Scientist: The target is carbon monoxide dehydrogenase subunit G from Actinomycetes, and the binder is a 63-residue miniprotein.
Target sequence: MRLIHTVSVEAAPDAVFALLSDVPTVASCMPGAALEGRDGDAWRGAVTIKVGPISAAYAGTVRFLEVDAEKRRLRVHASGADTHGSGDAEAEVSLEVVPDQDGAQLNLSTDLVIRGKIAQFGKGAIGAVSDKILQQFAQNLGNLLRQGGVEASPPPARRPPRPPPRPGHPVSSTQWC
Starting binder sequence: SKEGFKESMLKLYKEIIDEYPDEQREILIERNGGKPSEEYTDKNVRKQILELIPMLTFIFFLQ

Folding the sequences together gives this model.
């Protein structure tokens, strides 16, 4: 099945792309997500979520097919399975971040194949649930980036470092060269 | 904050699990020739919806 999503983020396009391409930082923001290792172009990881008496877990690999920071485009192949063997999935996700007024727009196209019990979901339900998750993520991402919650954490690759202000200070200390 | 980010995502997951069981049950009944089944209990349908969430999180966000 193919899923198409368009969501808005109230933050600069380059900041949005930098965060979305930072796998460890995104994983640290998502409930139950854990990275288990990296093997060349692939990341291994899992997501475990518990809500009351029910829980579910998914584990798999993600392989980068294309990363273009100049065009703010990502393509990935993802595959994995539910840890109890109730289903598996394979996906190719294409993501682009474009300017939209004072913020950004995320354009996602996902080719998804699902097998097992989880394939009993309809495309409409999968699309609707995916849209809700993506909309909330985009809102949270905009809030995080505008409030400066990530500005000090990720390297400021898109902001040149300012020299430390030392007005009227003699250069008697060389701790900084 | 990242904790706030994570908390709001988890709140949404709980809302999804509460919102979609009736719609999903109707789809399952239709595929079963219009007949309900003991497999379409509220707990089982909510578990199915929950199983979708880690998969989608992995696919969309661990990239």
């Amino acid at each position: 099945m193919r899923l198409i999503h368009t969501v808005s983020v109230e933050a600069a396009p380059d900041a949005v792309f930098a965060l979305l391409s930072d796998v460890p930082t995104v994983a640290s923001c998502m409930p139950g997500a854990a990275l288990e290792g990296r093997d060349g172009d692939a990341w291994r990881g899992a997501v475990t979520i518990k809500v009351g008496p029910i829980s579910a877990a998914y584990a798999g690999t993600v392989r980068f097919l294309e990363v273009d920071a100049e065009k703010r485009r990502l393509r990935v192949h993802a595959s994995g399975a539910d840890t109890h063997g109730s289903g598996d999935a394979e996906a190719e996700v294409s993501l682009e971040v474009v300017p939209d007024q004072d913020g950004a727009q995320l354009n996602l196209s996902t080719d998804l194949v699902i097998r097992g019990k989880i394939a009993q979901f309809g495309k409409g339900a999968i699309g609707a649930v995916s849209d809700k998750i993506l909309q909330q993520f985009a809102q949270n991402l905009g809030n995080l980036l505008r409030q400066g919650g990530v500005e000090a954490s990720p390297p400021p690759a898109r902001r040149p470092p300012r020299p430390p202000p030392r007005p009227g200070h003699p250069v008697s200390s060389t701790q900084w060269c | 904050s990242k904790e706030g980010f994570k908390e709001s995502m988890l709140k949404l997951y709980k809302e999804i699990i509460d919102e979609y069981p009736d719609e999903q049950r109707e789809i399952l009944i239709e595929r079963n020739g219009g007949k309900p089944s003991e497999e379409y209990t509220d707990k089982n349908v909510r578990k199915q919806i929950l199983e979708l969430i880690p998969m989608l999180t992995f696919i969309f966000f661990l990239q």
Every structure and every binding effect discussed here is a computed prediction, not a measurement. The starting binder is the first baseline. What happens with K14L, which swaps a positive charge on helix 1 for a greasy side chain?

Colleague: Predicted affinity is essentially unchanged, so the baseline stays as it is. Binder K14 lies along the target's V51, and L14 does the same. Elsewhere, the model loses the K2 hydrogen bond to the target's S28 and the E19 salt bridge to its K132, while binder L62 picks up V47. Leucine should suit V51 well, so perhaps those shifts offset any benefit, though the contacts don't settle it.

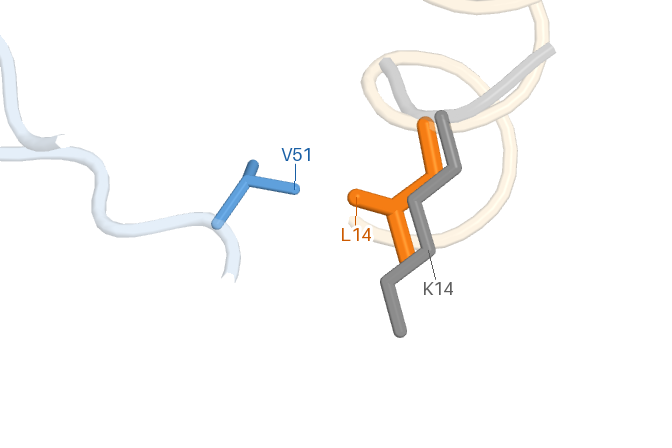
Close-up of K14L with the target's V51; the old side chain is gray, the new one orange and the target's residues blue. Only one of the repeated predictions is pictured each time, with dashes for its possible hydrogen bonds; the discussion ignores those that don't recur across predictions.

Scientist: Next is L12V, also on helix 1. It keeps the side chain greasy but makes it shorter.

Colleague: This edit is predicted to be tolerated, with no real change, and the baseline stands. L12 touches the target's K132, I133 and Q136. V12 keeps K132 and Q136 but gives up I133. Presumably the smaller side chain reaches less far, and the model treats that loss as minor.

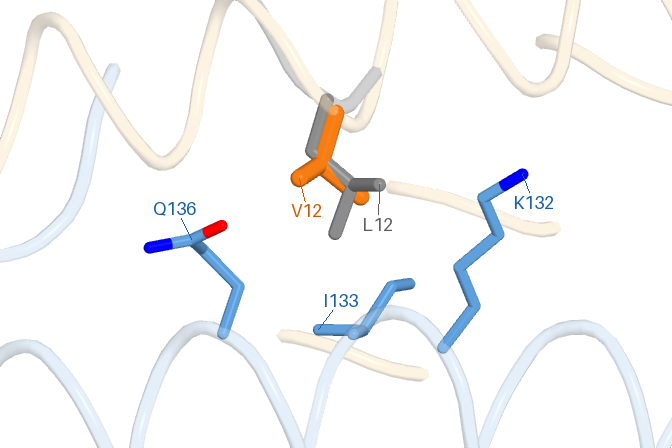
Close-up of L12V with the target's K132, I133 and Q136.

Scientist: What about L62I, in the loop after helix 2? The two side chains are the same size and differ only in shape.

Colleague: It ranks level with the baseline in the predictions, and isn't carried forward. L62 rests on the target's A27; I62 keeps that contact and adds V47. Both are greasy side chains of equal size, which probably explains why so little changes.

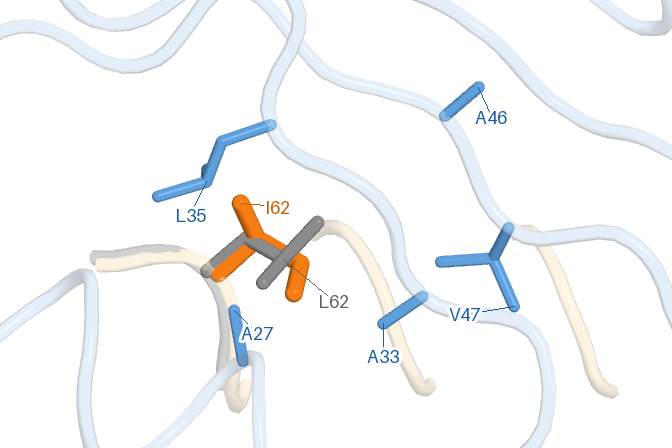
Close-up of L62I with the target's A27, A33, L35, A46 and V47.

Scientist: Then Q24A, towards the end of helix 1, trims a polar side chain to a methyl group.

Colleague: Predicted affinity is higher, and Q24A joins the baseline. Q24 lies against the target's F121, and A24 still touches it. Binder residues I27 and L28 now reach F121 too, while I49 lets go of it. A likely reason is that a polar amide gains little beside an aromatic ring, so a small nonpolar residue suits the spot better.

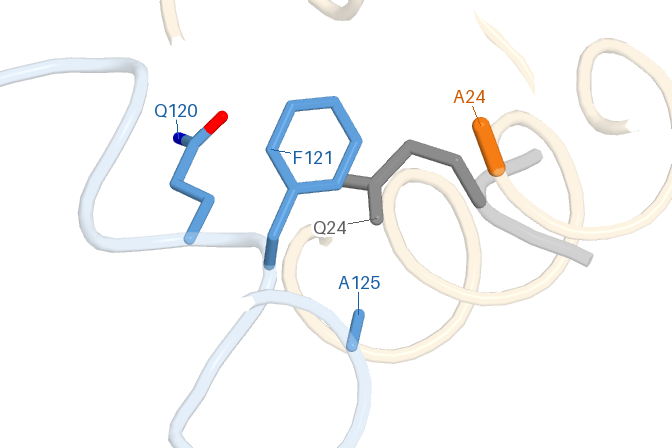
Close-up of Q24A with the target's Q120, F121 and A125.

Scientist: With A24 in place, the next step is P54R on helix 2. That puts a long, positively charged side chain where there was a proline.

Colleague: There is no predicted gain or loss to speak of, so P54 stays. In the baseline it sits against the target's V47, I49, A56 and A57. R54 keeps all of these but A57, and its side chain adds a salt bridge to D82 and hydrogen bonds to the backbone of I49 and A56. That looks like a rich set of contacts, yet the prediction doesn't reward it. Perhaps the cost of holding a long, flexible side chain in place cancels the benefit.

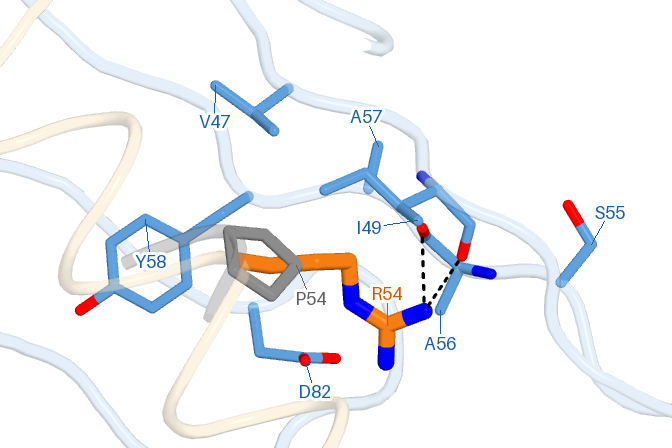
Close-up of P54R with the target's V47, I49, S55, A56, A57, Y58 and D82.

Scientist: And P54Y, at the same position, with a large aromatic ring instead of a charge?

Colleague: P54Y is predicted to bind more weakly, and the baseline keeps its proline. Y54 touches the same target residues as P54 did: V47, I49, A56 and A57. The contact list therefore doesn't explain the loss. Size is a reasonable suspect, since a bulky ring has to fit against small alanines.

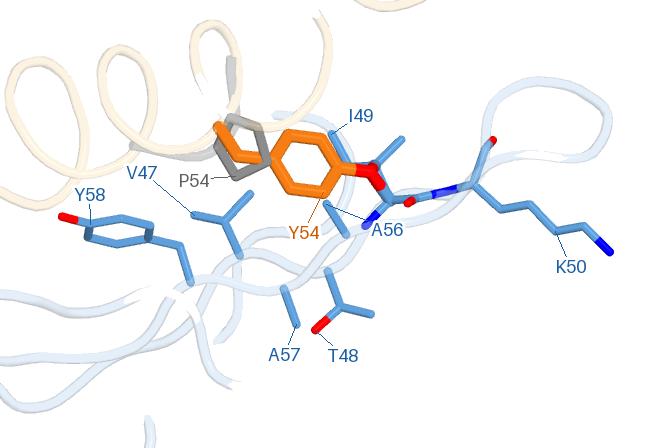
Close-up of P54Y with the target's V47, T48, I49, K50, A56, A57 and Y58.

Scientist: Back on helix 1, I16W trades a medium-sized greasy side chain for the largest one available.

Colleague: This one is predicted to be severely damaging, and it is dropped. I16 sits on the target's V129 and K132, and W16 still touches both. What goes missing is nearby: the S8 hydrogen bond to Q136, Y20's contact with K132 and R31's contact with Q120. My inference is that the tryptophan is too big for the space and disturbs its neighbours.

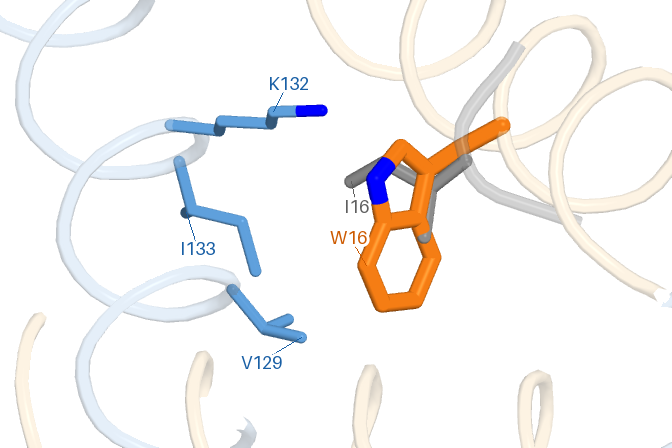
Close-up of I16W with the target's V129, K132 and I133.

Scientist: Next comes K43H, near the start of helix 2, which replaces a long charged side chain with a shorter ring.

Colleague: The prediction hardly moves, and the baseline keeps K43. That lysine lies against the target's I54, whereas H43 only grazes it. Since weakening the contact costs nothing noticeable, K43 probably contributes little to predicted binding.

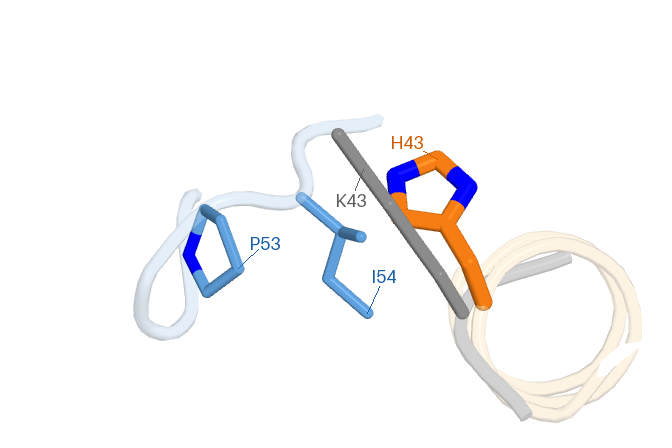
Close-up of K43H with the target's P53 and I54.

Scientist: Then I59Y, near the end of helix 2, brings in a larger aromatic side chain with a hydroxyl.

Colleague: Predicted affinity comes out about the same, so I59 remains. I59 touches only the target's A91. Y59 reaches much further, to Y58, A78, S79, A89 and L112 as well, with hydrogen bonds to Y58 and to the backbone of G80 and A89. In exchange, binder M55 loses A89 and F58 loses V47. Those losses may offset the new contacts, and the step shows that a longer contact list needn't mean tighter predicted binding.

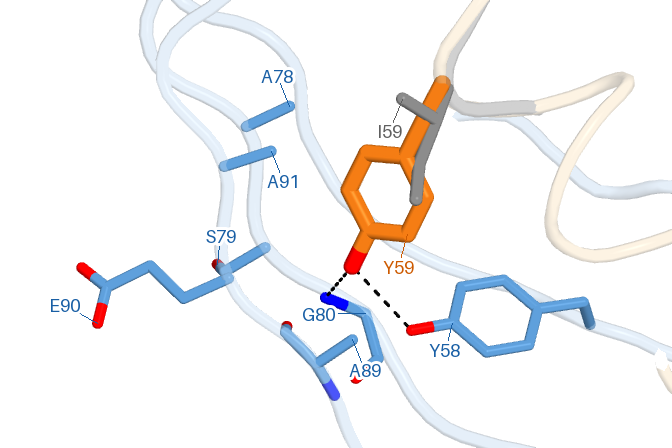
Close-up of I59Y with the target's Y58, A78, S79, G80, A89, E90 and A91.

Scientist: E51L, in the middle of helix 2, removes a negative charge and puts in a greasy side chain.

Colleague: It ranks worse in the predictions, and E51 stays. This is a puzzling result. E51 rests on the target's A56 and sits close to D82, which is also negative, so removing the charge might be expected to help. L51 keeps A56 and gains D82 and I118. The contacts don't explain the predicted loss.

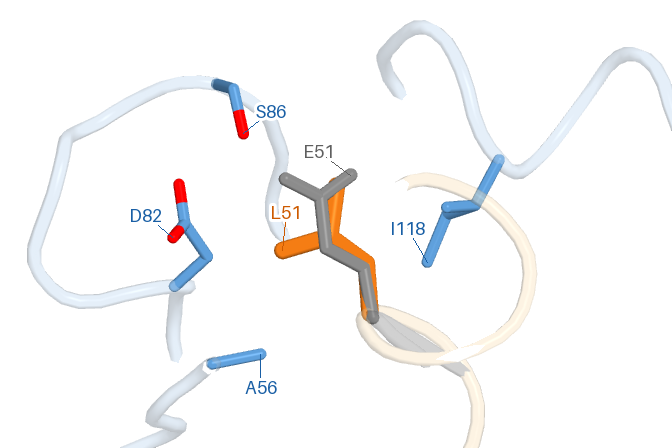
Close-up of E51L with the target's A56, D82, S86 and I118.

Scientist: Position 54 comes up again with P54T, a small side chain carrying a hydroxyl.

Colleague: P54T is predicted to be advantageous, and the baseline now carries both A24 and T54. T54 keeps the target's V47, A56 and A57 and lets go of I49. Around it, binder L52 gains V129, M55 gains L112, and F58 shifts, trading G45, T61 and V62 for A59. Arginine and tyrosine also remove the proline without helping, so losing proline can't be the whole story. Threonine's small size beside the alanines is the likelier reason.

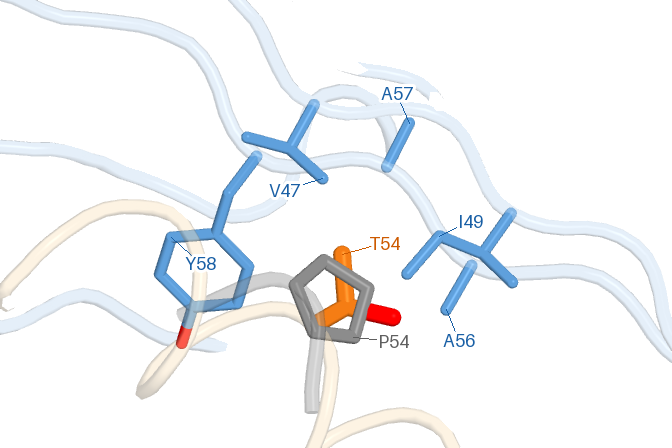
Close-up of P54T with the target's V47, I49, A56, A57 and Y58.

Scientist: A24F returns to the position that lost its glutamine, and replaces the small alanine with a large aromatic ring.

Colleague: Predicted affinity is higher again, and the baseline takes on F24 alongside T54. A24 touches only the target's F121; F24 touches F121 and V129. A larger nonpolar surface against two nonpolar residues is the probable reason. It also fits the earlier step, in which taking away polarity here already helps.

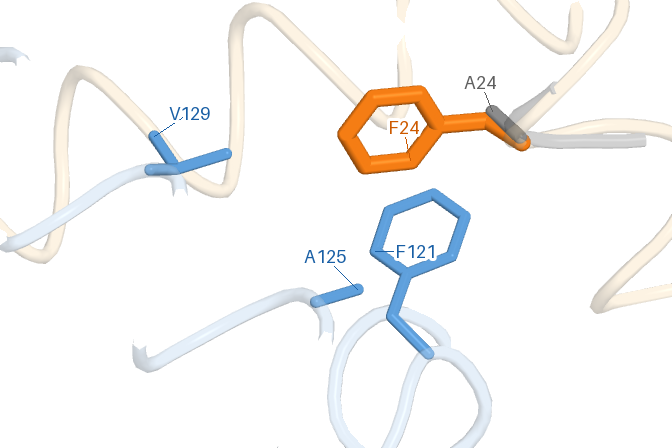
Close-up of A24F with the target's F121, A125 and V129.

Scientist: What does Y13K do, on helix 1, where an aromatic ring gives way to a charged, flexible chain?

Colleague: It is predicted to weaken binding, so Y13 stays. The tyrosine sits among the target's P31, I49 and I133, and K13 holds on to I49 alone. Binder K2 also loses W176, and M9 loses I133. A charged lysine is probably a poor replacement for a ring in such nonpolar surroundings.

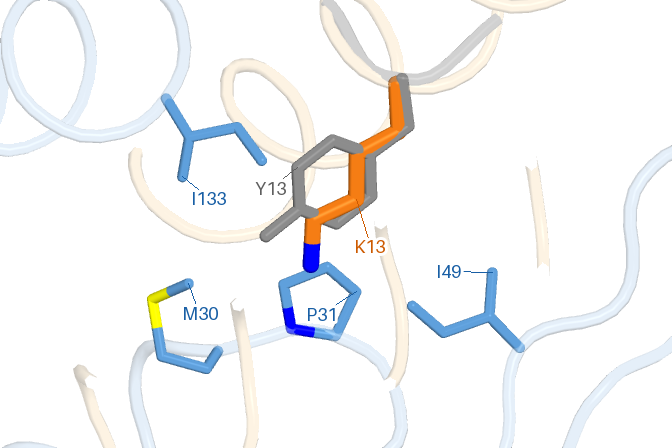
Close-up of Y13K with the target's M30, P31, I49 and I133.

Scientist: K6E, close to the start of helix 1, reverses a charge from positive to negative.

Colleague: The model tolerates it without a clear change either way, and K6 is kept. K6 lies on the target's C29 and M30. E6 keeps both and adds P31, along with a hydrogen bond between its own backbone and that of C29. Meanwhile, binder R31 loses its hydrogen bond to the backbone of Q120, and K43 loses I54. No charged target residue appears among the contacts at position 6, which may be why the sign of the charge matters so little.

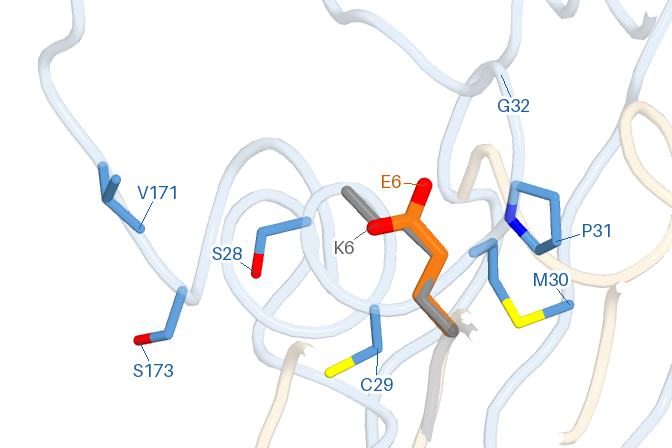
Close-up of K6E with the target's S28, C29, M30, P31, G32, V171 and S173.

Scientist: And F58L, on helix 2, which gives up an aromatic ring for a smaller greasy side chain?

Colleague: Again there is no meaningful predicted difference, and F58 stays. The phenylalanine spans the target's V47, Y58, A59, G60, T61, S79 and G80, while L58 keeps only V47 and Y58. Binder T54 gains Y58 and I59 gains A78, which may make up some of the difference. The contacts given up seem to carry little predicted weight.

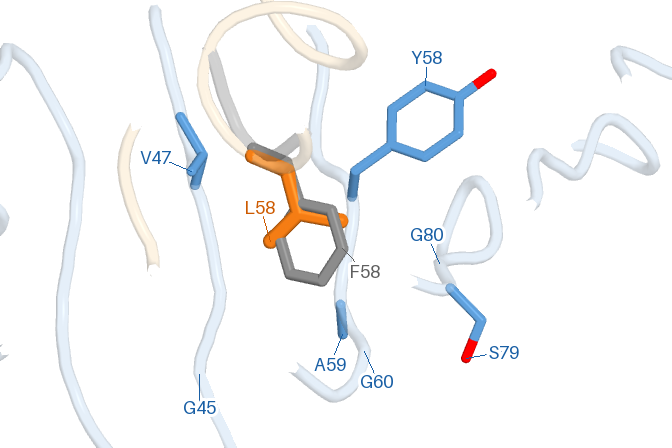
Close-up of F58L with the target's G45, V47, Y58, A59, G60, S79 and G80.

Scientist: I27L, on helix 1, is another swap between greasy side chains of equal size. How does it fare?

Colleague: It ranks on a par with the baseline in the predictions, and I27 is retained. I27 sits on the target's F121; L27 only brushes F121 and A125. With F24 and L28 also on F121, a looser contact from position 27 may simply matter less.

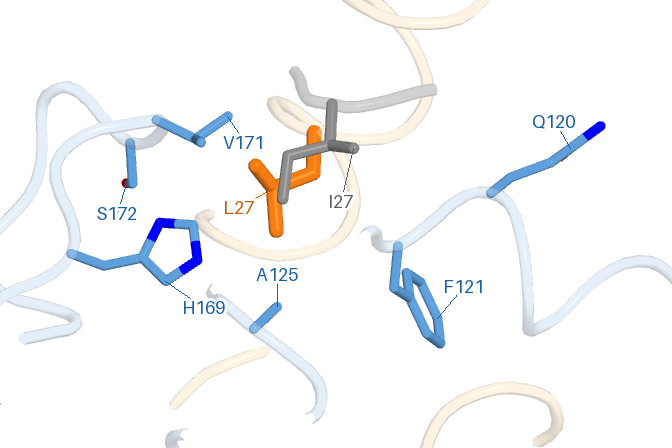
Close-up of I27L with the target's Q120, F121, A125, H169, V171 and S172.

Scientist: Which design comes out on top, then?

Colleague: The best design is the baseline carrying F24 and T54, so it differs from the starting binder at just two positions. It is predicted to bind far more tightly than the start, and its modelled interface is confident. Whether it binds in reality is unknown.
Best design sequence: SKEGFKESMLKLYKEIIDEYPDEFREILIERNGGKPSEEYTDKNVRKQILELITMLTFIFFLQ

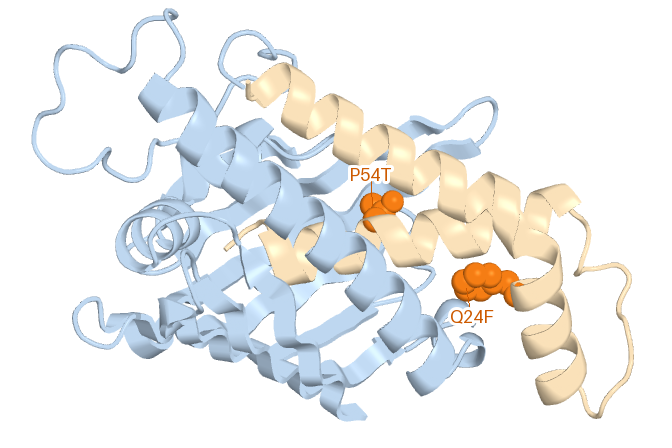
The whole final complex, with the target in pale blue, the binder in pale orange and the side chains that differ from the start as orange spheres.

Scientist: So what does this target want from a binder?

Colleague: The predictions favor a mostly greasy face on two helices, with side chains sized to each spot. Position 24 has the clearest lesson: facing the target's F121 and V129, alanine is predicted to beat glutamine, and phenylalanine to beat alanine. Position 54, beside V47, A56 and A57, favors a small threonine. Arginine brings no gain there despite its salt bridge, and tyrosine is predicted to be worse.

Position 13 favors tyrosine over lysine among P31, I49 and I133. Position 16 favors isoleucine, and tryptophan is the most harmful edit of all in the predictions. Position 51 favors glutamate over leucine, for reasons the contacts leave open.

Other positions look more forgiving. Valine at 12, leucine at 14, 27 or 58, isoleucine at 62, tyrosine at 59, histidine at 43 and glutamate at 6 each leave predicted affinity about where it was.

Some residues are never varied, so their importance is inferred from contacts alone. Greasy F5, M9, L52, L56, F60 and F61 cover much of the target's nonpolar surface, including F137, I133, V129 and L134. Around them, S8 hydrogen-bonds to Q136 and N140, K2 to S28, and K47 to the backbone of S55. Keeping these is the cautious choice.

What to avoid, on these predictions, is a large ring at 16 or 54, a lysine at 13 and a polar glutamine at 24. It is also unwise to judge an edit by the length of its contact list: P54R and I59Y both add hydrogen bonds, and neither is predicted to bind more tightly.